# A minibinder against a bacterial CHAP domain

The binder covers a patch of a bacterial CHAP domain-containing protein that is built mostly from loops. Aromatic side chains, including two tryptophans, make up one part of it, and a short serine-bearing stretch makes up another.

Target sequence: MVATGPDALAWNSYDYKGVCPSPNGGKQIDDRWGMWECECTSYSADKLNERGVPFRWNYKSTNWGSAGHWLSAAKATGTPYGTYPRRGDVAWWSFGHVAYVDAVDSYGNVTISEYNWSWNRNFNTRTLKRGTSSYPNYFIRF

Starting binder, 68 residues: MKLEIRFRGELLPAELLEEDPEGIAIVRFRTKKGKEYIVRAKREGNNYHVRKADNPEVGNQTIEIIEQ

Here is the predicted structure of the unmutated complex.
Amino acid sequence: MVATGPDALAWNSYDYKGVCPSPNGGKQIDDRWGMWECECTSYSADKLNERGVPFRWNYKSTNWGSAGHWLSAAKATGTPYGTYPRRGDVAWWSFGHVAYVDAVDSYGNVTISEYNWSWNRNFNTRTLKRGTSSYPNYFIRF
Amino acid sequence: MKLEIRFRGELLPAELLEEDPEGIAIVRFRTKKGKEYIVRAKREGNNYHVRKADNPEVGNQTIEIIEQ
């Protein structure tokens, strides 16, 4: 069984992918969870809801808002977070980005899927080596 | 490579930590009081640009390459 095979790396189940990268003529527009379509928070919200977390912008009566705020919101709501990755976590960076953890290898390297990493409002995947500057600061576990 | 940023009236050195092939970089700088910022920036010509949307605390900034 291939846990991180081509289907995991190439899989884009994002409900709004058909309108990306230029939803609403290139203007910002809320998805059904209150996040901007084709941006990293909308993609992460989509993946969380896909696996049964009822996530939206005001999850647990707290404003999650922009990606940079998600760690503070996790703290405020008692949502677990840490530096150790698990599949299904939301990877978080202090410079204001979130992504979905699709796989973790035995060395702690993570394979993630995301939108708007390059500010292009489009789908991207990366495998990030533990210990490098690109590795997530925290993993938020919903 | 040597980088500089003018941040809140201070001219500060900055350090390029990583850059991907699309020109998305991770850059670190510290204020004179020691506050560290790690930001995502995009290479455009001889500059790296930081967007407020990524980090409202840092805001829109230009990080200049002053020595290749």
């Amino acid at each position: 069984m291939v846990a991180t095979g081509p289907d995991a790396l190439a899989w884009n189940s994002y409900d709004y992918k058909g309108v990306c990268p230029s939803p609403n003529g290139g203007k910002q527009i809320d998805d059904r969870w209150g996040m901007w379509e084709c941006e990293c928070t909308s993609y992460s919200a989509d993946k969380l809801n896909e696996r049964g977390v009822p996530f939206r912008w005001n999850y647990k009566s707290t404003n999650w808002g922009s990606a940079g705020h998600w760690l503070s919101a996790a703290k405020a709501t008692g949502t677990p977070y840490g530096t150790y990755p698990r599949r299904g976590d939301v990877a978080w960076w202090s410079f204001g980005h979130v992504a979905y953890v699709d796989a973790v290898d035995s060395y702690g390297n993570v394979t993630i899927s995301e939108y708007n990493w390059s500010w292009n409002r489009n789908f991207n995947t990366r495998t990030l080596k533990r210990g490098t500057s690109s590795y997530p600061n925290y993993f938020i576990r919903f | 490579m040597k980088l500089e940023i003018r941040f809140r009236g201070e001219l500060l050195p900055a350090e390029l930590l990583e850059e991907d092939p699309e020109g998305i970089a991770i850059v670190r700088f510290r204020t004179k009081k020691g506050k560290e910022y790690i930001v995502r920036a995009k290479r455009e010509g001889n500059n790296y640009h930081v967007r407020k949307a990524d980090n409202p605390e840092v805001g829109n900034q230009t990080i200049e390459i002053i020595e290749q």

All structures and outcomes here are model predictions, not experimental results.

In the starting model, binder strands 2 to 4 and nearby loops face target residues Phe95, His97, Trp117, Ser118, Trp119, Ser133 and Ser134. Each round alters the baseline, meaning the best design so far, and is compared with it. Changes always refer to binder residues.

## Round 1: p.Asp54Lys

The predicted outcome of p.Asp54Lys is a strongly destabilized complex. Asp54, in a binder loop, lies against target Trp119 and hydrogen-bonds to it. Lysine is longer, carries the opposite charge and cannot accept a hydrogen bond from an indole NH, which may be why the model no longer places the binder reliably. Asp54 stays.

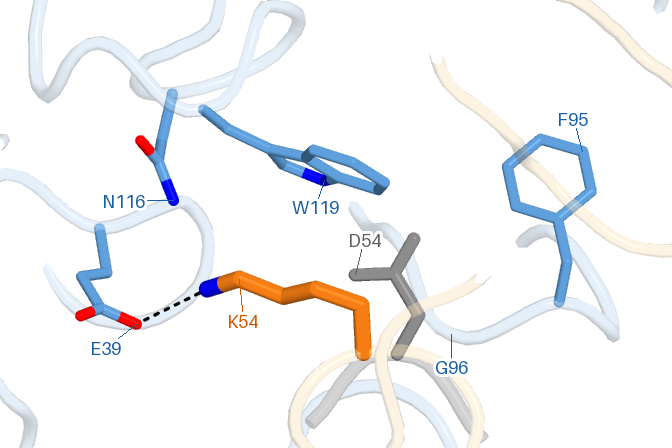
p.Asp54Lys near target Phe95, Asn116 and Trp119, with the old side chain in gray, the new one in orange and target residues in blue. Throughout, dashed lines are the polar contacts of just the one model drawn; a bond that most other predictions lack is treated as absent in the text.

## Round 2: p.Arg40Trp

The change is p.Arg40Trp, and the computed verdict is heavily destabilizing for binding. From strand 4, Arg40 contacts target Phe95, His97, Trp117 and Trp119 and hydrogen-bonds to the Trp117 backbone. Arginine suits such a site because its flat, cationic tip can lie against rings while donating hydrogen bonds. A rigid, neutral tryptophan probably cannot do both here, and no dependable binding position emerges. The baseline stands.

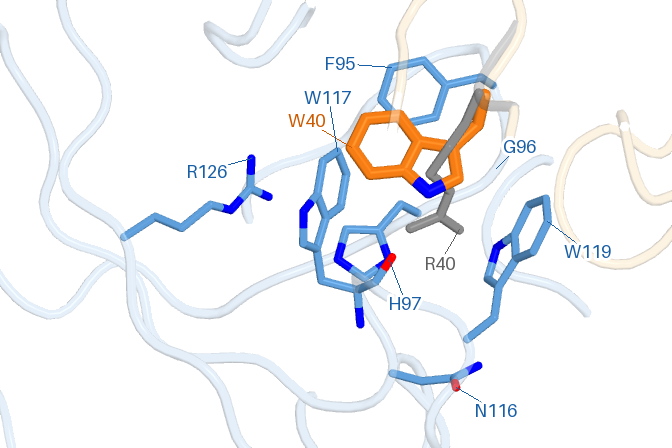
p.Arg40Trp laid onto the earlier design's pose, among target Phe95, His97, Trp117 and Trp119.

## Round 3: p.Arg51Asn

Introducing p.Arg51Asn into the binder raises its predicted affinity for the target. This loop position rests against target Trp119 both before and after, so the contacts do not explain the gain. A short, neutral amide may simply fit beside the ring more easily than a long, charged chain. Asn51 enters the baseline.

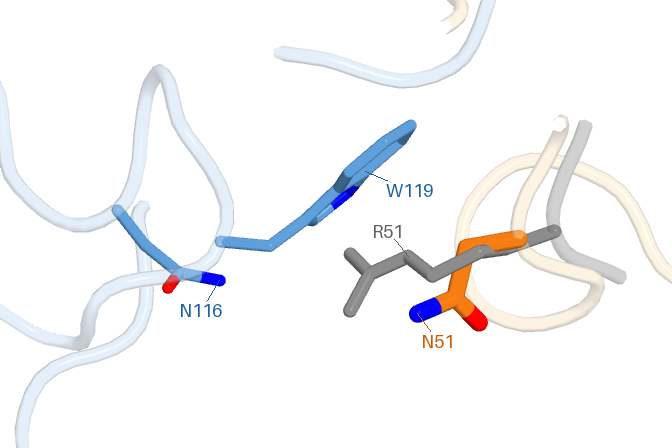
p.Arg51Asn with target Asn116 and Trp119.

## Round 4: p.Leu12Val and p.Lys52Ala

Introduced together, p.Leu12Val and p.Lys52Ala are an improvement for modelled binding. Neither position 12, in strand 2, nor position 52, in a loop, keeps lasting contact with the target in either form. The smaller side chains may act through the binder's own structure, since valine favors strands and position 52 lies near Asn51 and Asp54. Their separate effects are unknown, and both carry forward.

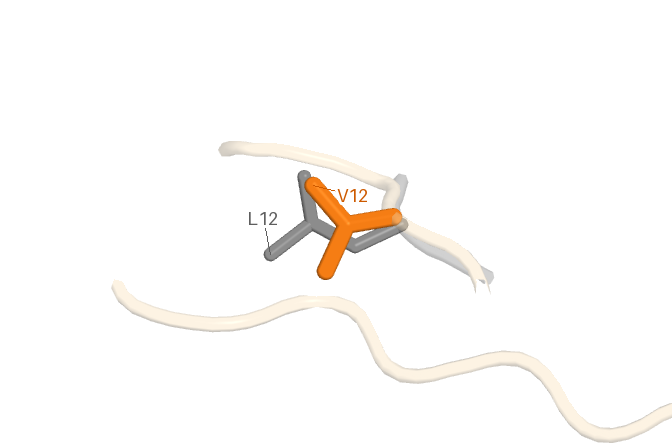
p.Leu12Val, with no target residue close enough to draw.

## Round 5: p.Glu18His and p.Asp20Met

Pairing p.Glu18His with p.Asp20Met brings a computed verdict of a large loss. Both sit in strand 2. Glu18 hydrogen-bonds to the backbone of target Ser133 and Ser134 and to the Ser134 side chain, while Asp20 bonds to target Trp117. With both carboxylates gone, the model cannot settle on a complex. Lost hydrogen-bond acceptors are a likely cause, though either change could be responsible. Neither is kept.

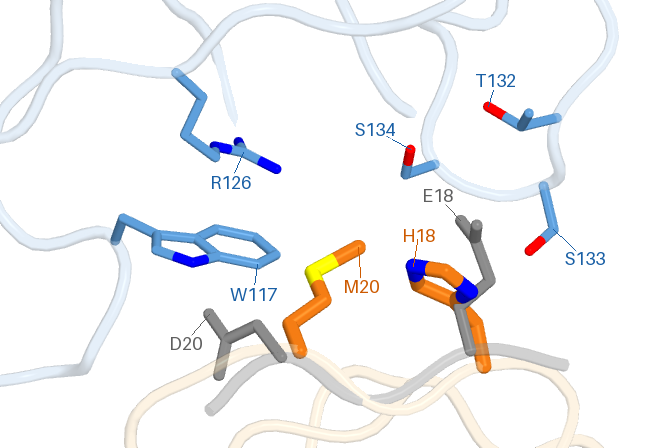
p.Glu18His and p.Asp20Met near target Trp117, Ser133 and Ser134.

## Round 6: p.Arg8Lys

The p.Arg8Lys variant is predicted to bind about the same as the baseline. The change keeps a positive charge in a binder loop where neither side chain has a persistent target contact, so little effect is unsurprising. The baseline retains Arg8.

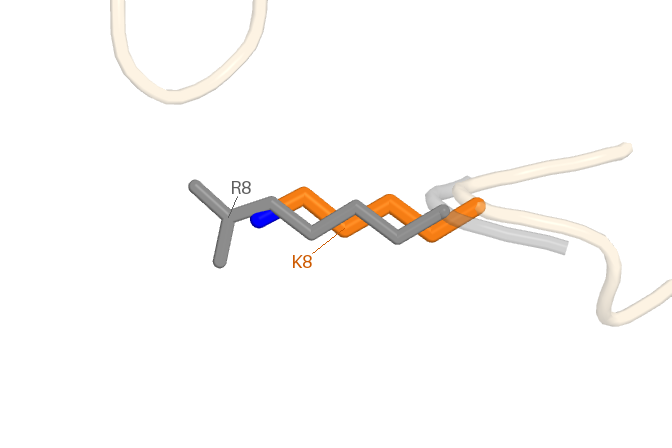
p.Arg8Lys, with no target residue within drawing range.

## Round 7: p.Ile26Met and p.His49Phe

The modelled outcome of p.Ile26Met with p.His49Phe is a much less stable complex. In strand 3, Ile26 touches target Phe95 and Ser134, whereas methionine reaches only Phe95. Position 49, in strand 5, just grazes target Trp119 as either residue. Elsewhere, binder Glu18 gains a hydrogen bond to Ser133 and binder Asp54 meets Phe95, so new contacts need not mean a better design. Flexible methionine may support the interface less well than branched isoleucine, but Phe49 could equally be at fault. Both are dropped.

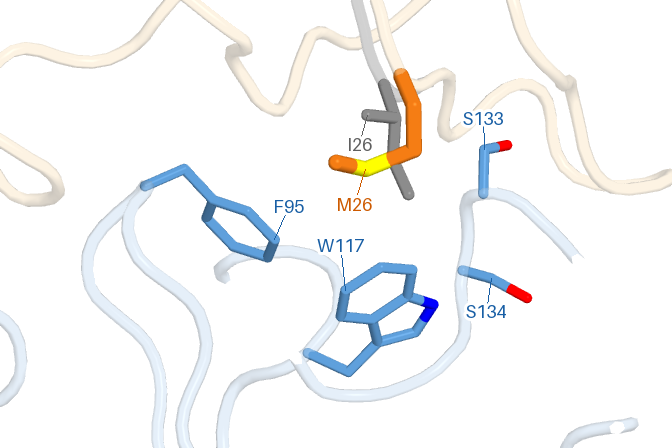
p.Ile26Met with target Phe95, Trp117, Ser133 and Ser134.

## Round 8: p.Asn51Arg

The change is the reversion p.Asn51Arg, and the predicted verdict is destabilizing for binding. Both residues again lie against target Trp119, leaving the reason unclear. The result agrees with round 3 and shows that the preference for asparagine holds with Val12 and Ala52 present. Asn51 remains.

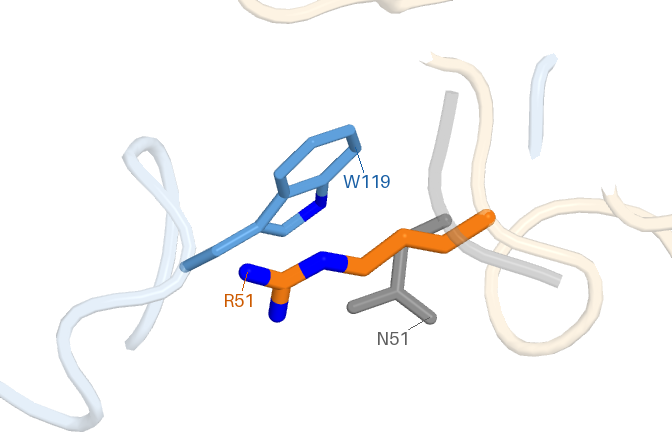
p.Asn51Arg beside target Trp119.

## Round 9: p.Ile24Leu

Introducing p.Ile24Leu sharply lowers the binder's predicted affinity. Ile24, in strand 3, nestles against target Trp117 and Ser118, while the leucine variant has no trustworthy docked position. The two residues are isomers, which points to shape as the cause. Isoleucine branches next to the backbone, which suits a strand and may put its bulk just where Trp117 needs it. Ile24 stays.

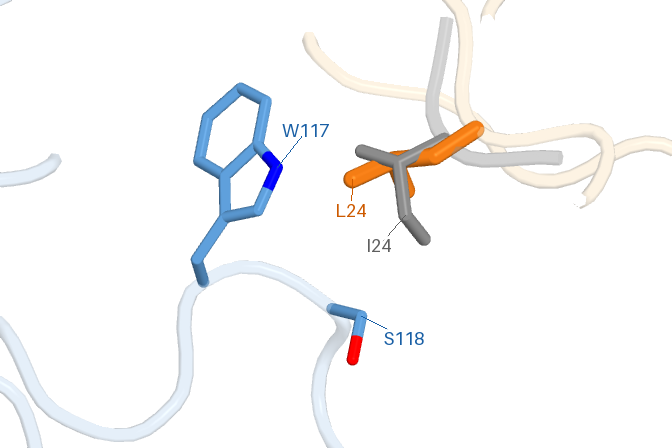
p.Ile24Leu with target Trp117 and Ser118.

## Round 10: p.Glu18Pro and p.Lys42Ile

Introduced into this binder, p.Glu18Pro and p.Lys42Ile are a major setback for computed binding. Proline removes the carboxylate that bonds to target Ser133 and Ser134 and may distort strand 2. In strand 4, isoleucine replaces the long lysine chain that lies along target Trp119. The resulting complex is too uncertain to interpret, and the damage cannot be assigned to one change. The baseline is unchanged.

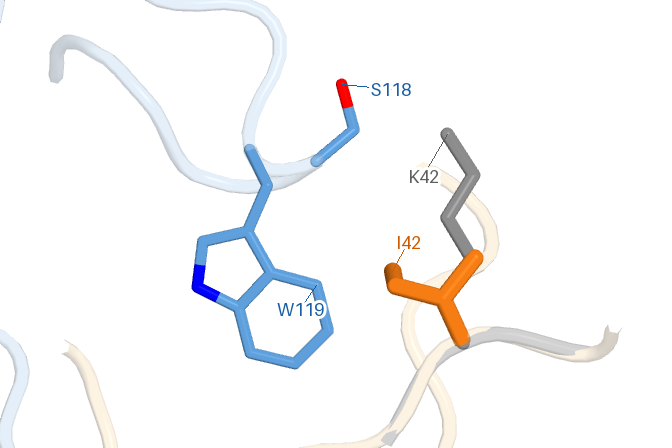
p.Lys42Ile laid onto the earlier design's pose, near target Ser118 and Trp119.

## Round 11: p.Ala41Pro

For p.Ala41Pro, the predicted verdict is a large loss. Ala41 only brushes target Trp119, but it sits in strand 4 between binder Arg40 and Lys42. Proline lacks the backbone NH used in strand pairing, so it probably disturbs the strand that presents both neighbors. The model finds no convincing placement, and alanine is kept.

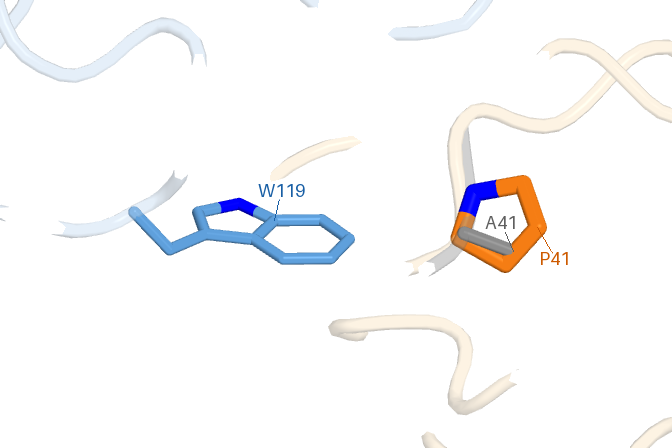
p.Ala41Pro laid onto the earlier design's pose, next to target Trp119.

## Round 12: p.Asp20Glu

The p.Asp20Glu variant is predicted to bind worse. Glutamate keeps the charge but adds a methylene. It trades the hydrogen bond to target Trp117 for one to target Ser134 and leans on both residues, while binder Ile24 picks up contact with Trp119. The shorter aspartate appears to be the better fit beside Trp117, and it stays.

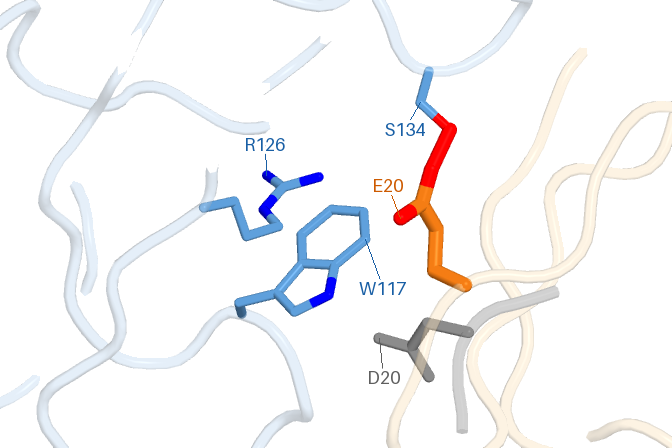
p.Asp20Glu with target Trp117, Arg126 and Ser134.

## Round 13: p.Asp54Leu

The computed outcome of p.Asp54Leu is severe destabilization of the complex. Leucine has roughly the shape of aspartate but cannot hydrogen-bond to target Trp119, and the binder loses its well-defined position. Nonpolar contact with the ring seems unable to substitute for the carboxylate. The change is discarded.

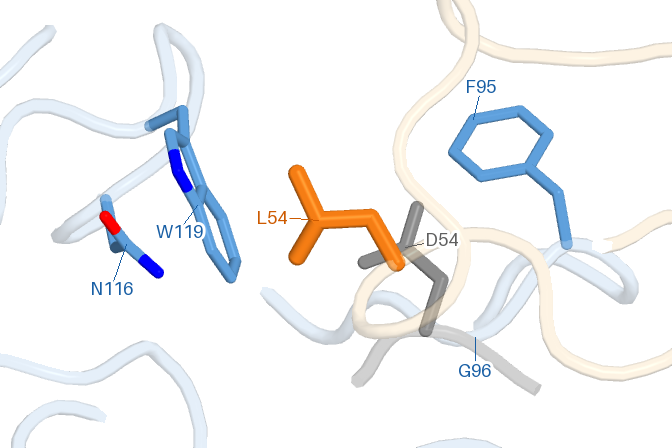
p.Asp54Leu near target Phe95, Asn116 and Trp119.

## Round 14: p.Ile38Glu

The change is p.Ile38Glu, and the modelled verdict is destabilizing for binding. This strand 4 position has only glancing contact with target Phe95 before and after, so the contacts offer little explanation. A charge may be unwelcome near the phenyl ring, or the strand may miss its branched, hydrophobic residue. Ile38 is retained.

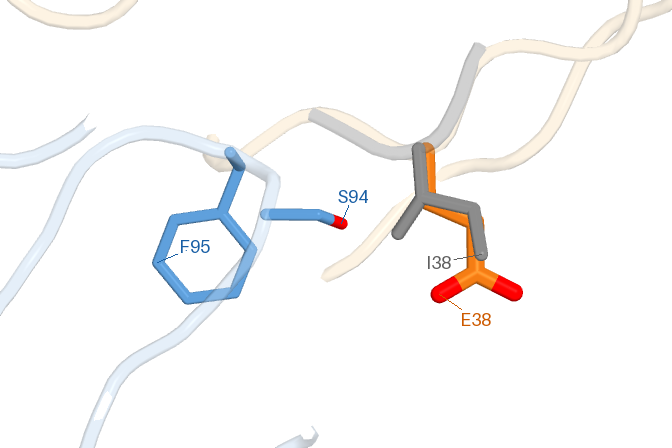
p.Ile38Glu beside target Ser94 and Phe95.

## Round 15: p.Arg40His

Introducing p.Arg40His greatly lowers the predicted affinity. In the current baseline, Arg40 lies among target Phe95, His97, Trp117 and Trp119 and bonds to the backbone of both Asn116 and Trp117. Histidine is shorter and mostly uncharged, and it yields no reliable complex. Together with round 2, this suggests that a ring cannot replace arginine's reach, charge and hydrogen-bond donors. Arg40 stays.

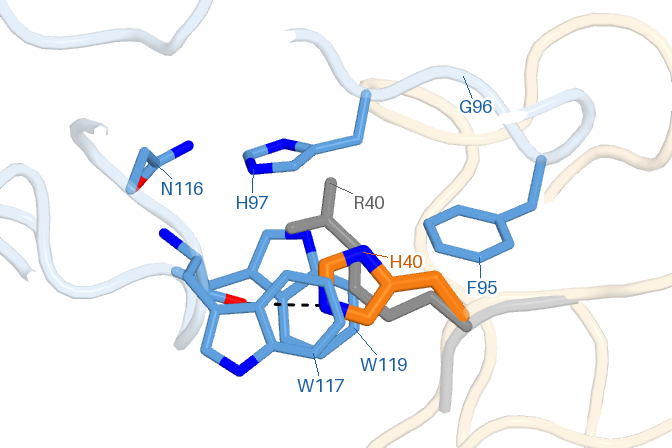
p.Arg40His among target Phe95, His97, Asn116, Trp117 and Trp119.

## Round 16: p.Asp54Phe

Introduced into this binder, p.Asp54Phe is a serious setback for predicted binding. Phenylalanine could in principle stack with target Trp119, yet the model fails to dock the variant with any certainty. Lysine, leucine and phenylalanine are all larger than aspartate, and none can accept its hydrogen bond from Trp119. That bond, or the loop shape aspartate supports, is probably what matters. The baseline holds.

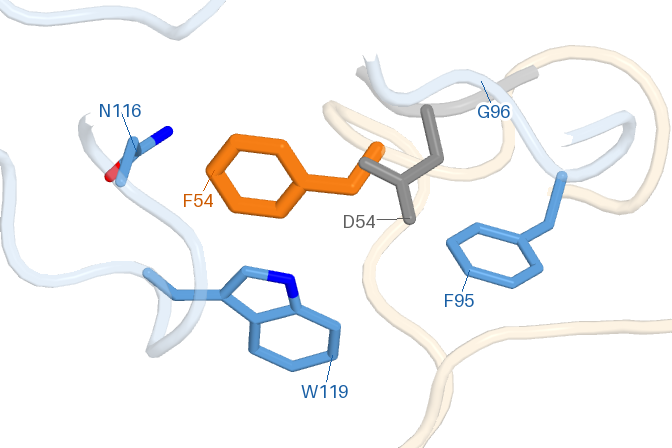
p.Asp54Phe near target Phe95, Asn116 and Trp119.

## Round 17: p.Glu22Gln

For p.Glu22Gln, the computed verdict is a gain. Glu22, in a binder loop, hydrogen-bonds to target Ser118 in the starting design but hardly reaches it in the current baseline. Glutamine bonds to both Ser118 and target Asn124. Its amide can donate as well as accept hydrogen bonds, which plausibly suits these neutral polar partners better than a carboxylate does. Gln22 joins the baseline.

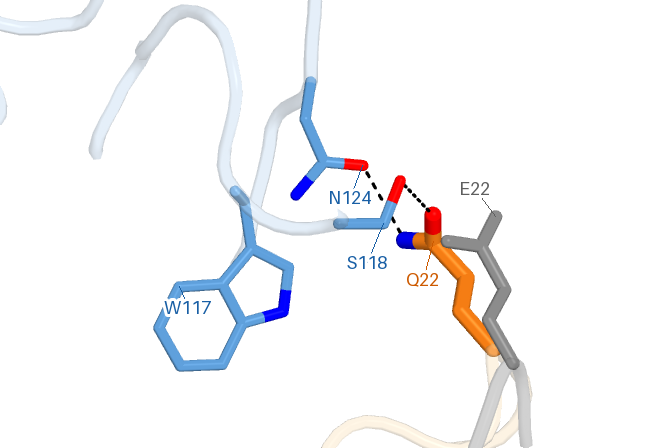
p.Glu22Gln with target Trp117, Ser118 and Asn124.

## Round 18: p.Asp20Glu and p.Ile38Val

The variant carrying p.Asp20Glu and p.Ile38Val is predicted to bind far worse. This time Glu20 keeps the hydrogen bond to target Trp117 and also presses against it, while Val38, like isoleucine, only skims target Phe95. The contacts therefore do not account for the drop. Glu20 alone is unfavorable in round 12, but on a different baseline, so the extra loss cannot be pinned on valine. Neither change carries forward.

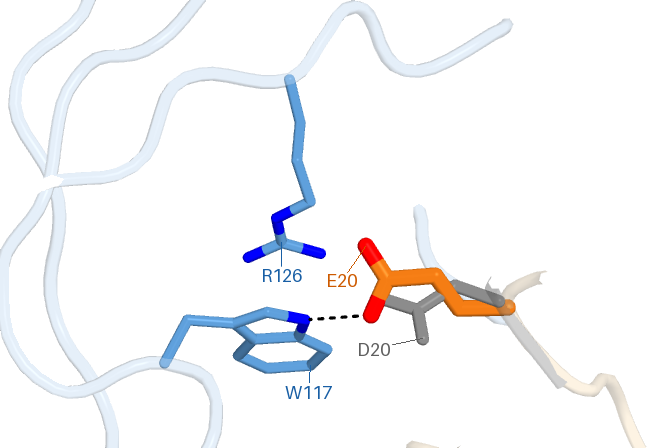
p.Asp20Glu with target Trp117 and Arg126.

## Round 19: p.Leu17Phe

The predicted outcome of p.Leu17Phe is a less stable complex. Either side chain at this strand 2 position lies against target Ser133. In the variant, binder Glu18 adds a hydrogen bond to Ser133 and binder Gln22 adds packing with Ser118, so no lost contact explains the result. A small polar serine may offer little to a bulky ring. Leu17 stays.

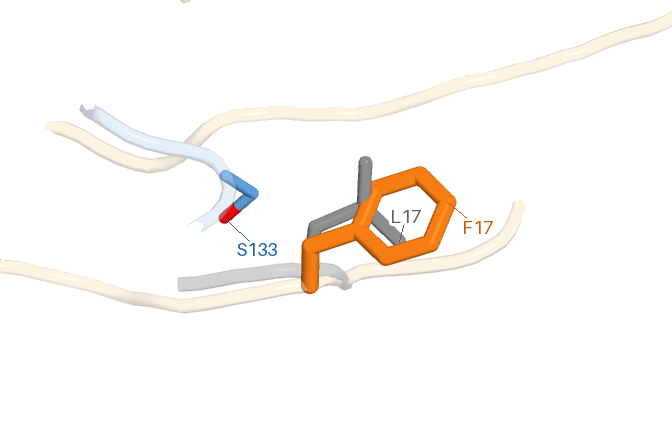
p.Leu17Phe beside target Ser133.

## The final design

The best design is the baseline from round 17, carrying p.Leu12Val, p.Glu22Gln, p.Arg51Asn and p.Lys52Ala. It is predicted to bind far better than the starting design, and its interface is modelled with confidence.

Final sequence: MKLEIRFRGELVPAELLEEDPQGIAIVRFRTKKGKEYIVRAKREGNNYHVNAADNPEVGNQTIEIIEQ

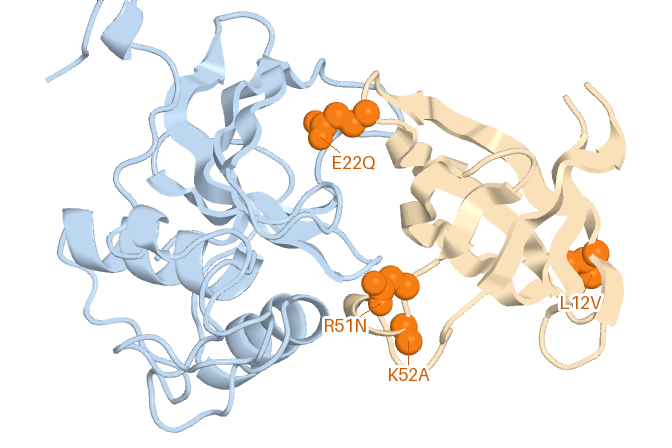
The whole final complex, with the target in pale blue, the binder in pale orange and side chains that differ from the start as orange spheres.

## What this target wants from a binder

The predictions favor precisely shaped side chains around the target's aromatic residues. Binder Arg40 supplies a long, cationic hydrogen-bond donor among Phe95, His97, Trp117 and Trp119. Short carboxylates at binder positions 54 and 20 bond to Trp119 and Trp117 respectively, and branched Ile24 fits against Trp117 and Ser118.

Neutral amides are preferred at two binder loop positions, with Gln22 bridging target Ser118 and Asn124, and Asn51 lying beside Trp119. Binder Glu18 bonds to the target's Ser133 and Ser134 loop, Ile26 meets Phe95, and Lys42 flanks Trp119. These look worth keeping, although each is altered only in a pair. Val12 and Ala52 are favored together despite lacking lasting target contact.

The predictions argue against tryptophan or histidine at binder position 40, basic or hydrophobic residues at 54, phenylalanine at 17, glutamate at 38 and proline within strand 4. Even conservative swaps, such as leucine at 24 or glutamate at 20, weaken modelled binding, so side-chain length and branching deserve as much attention here as chemical class.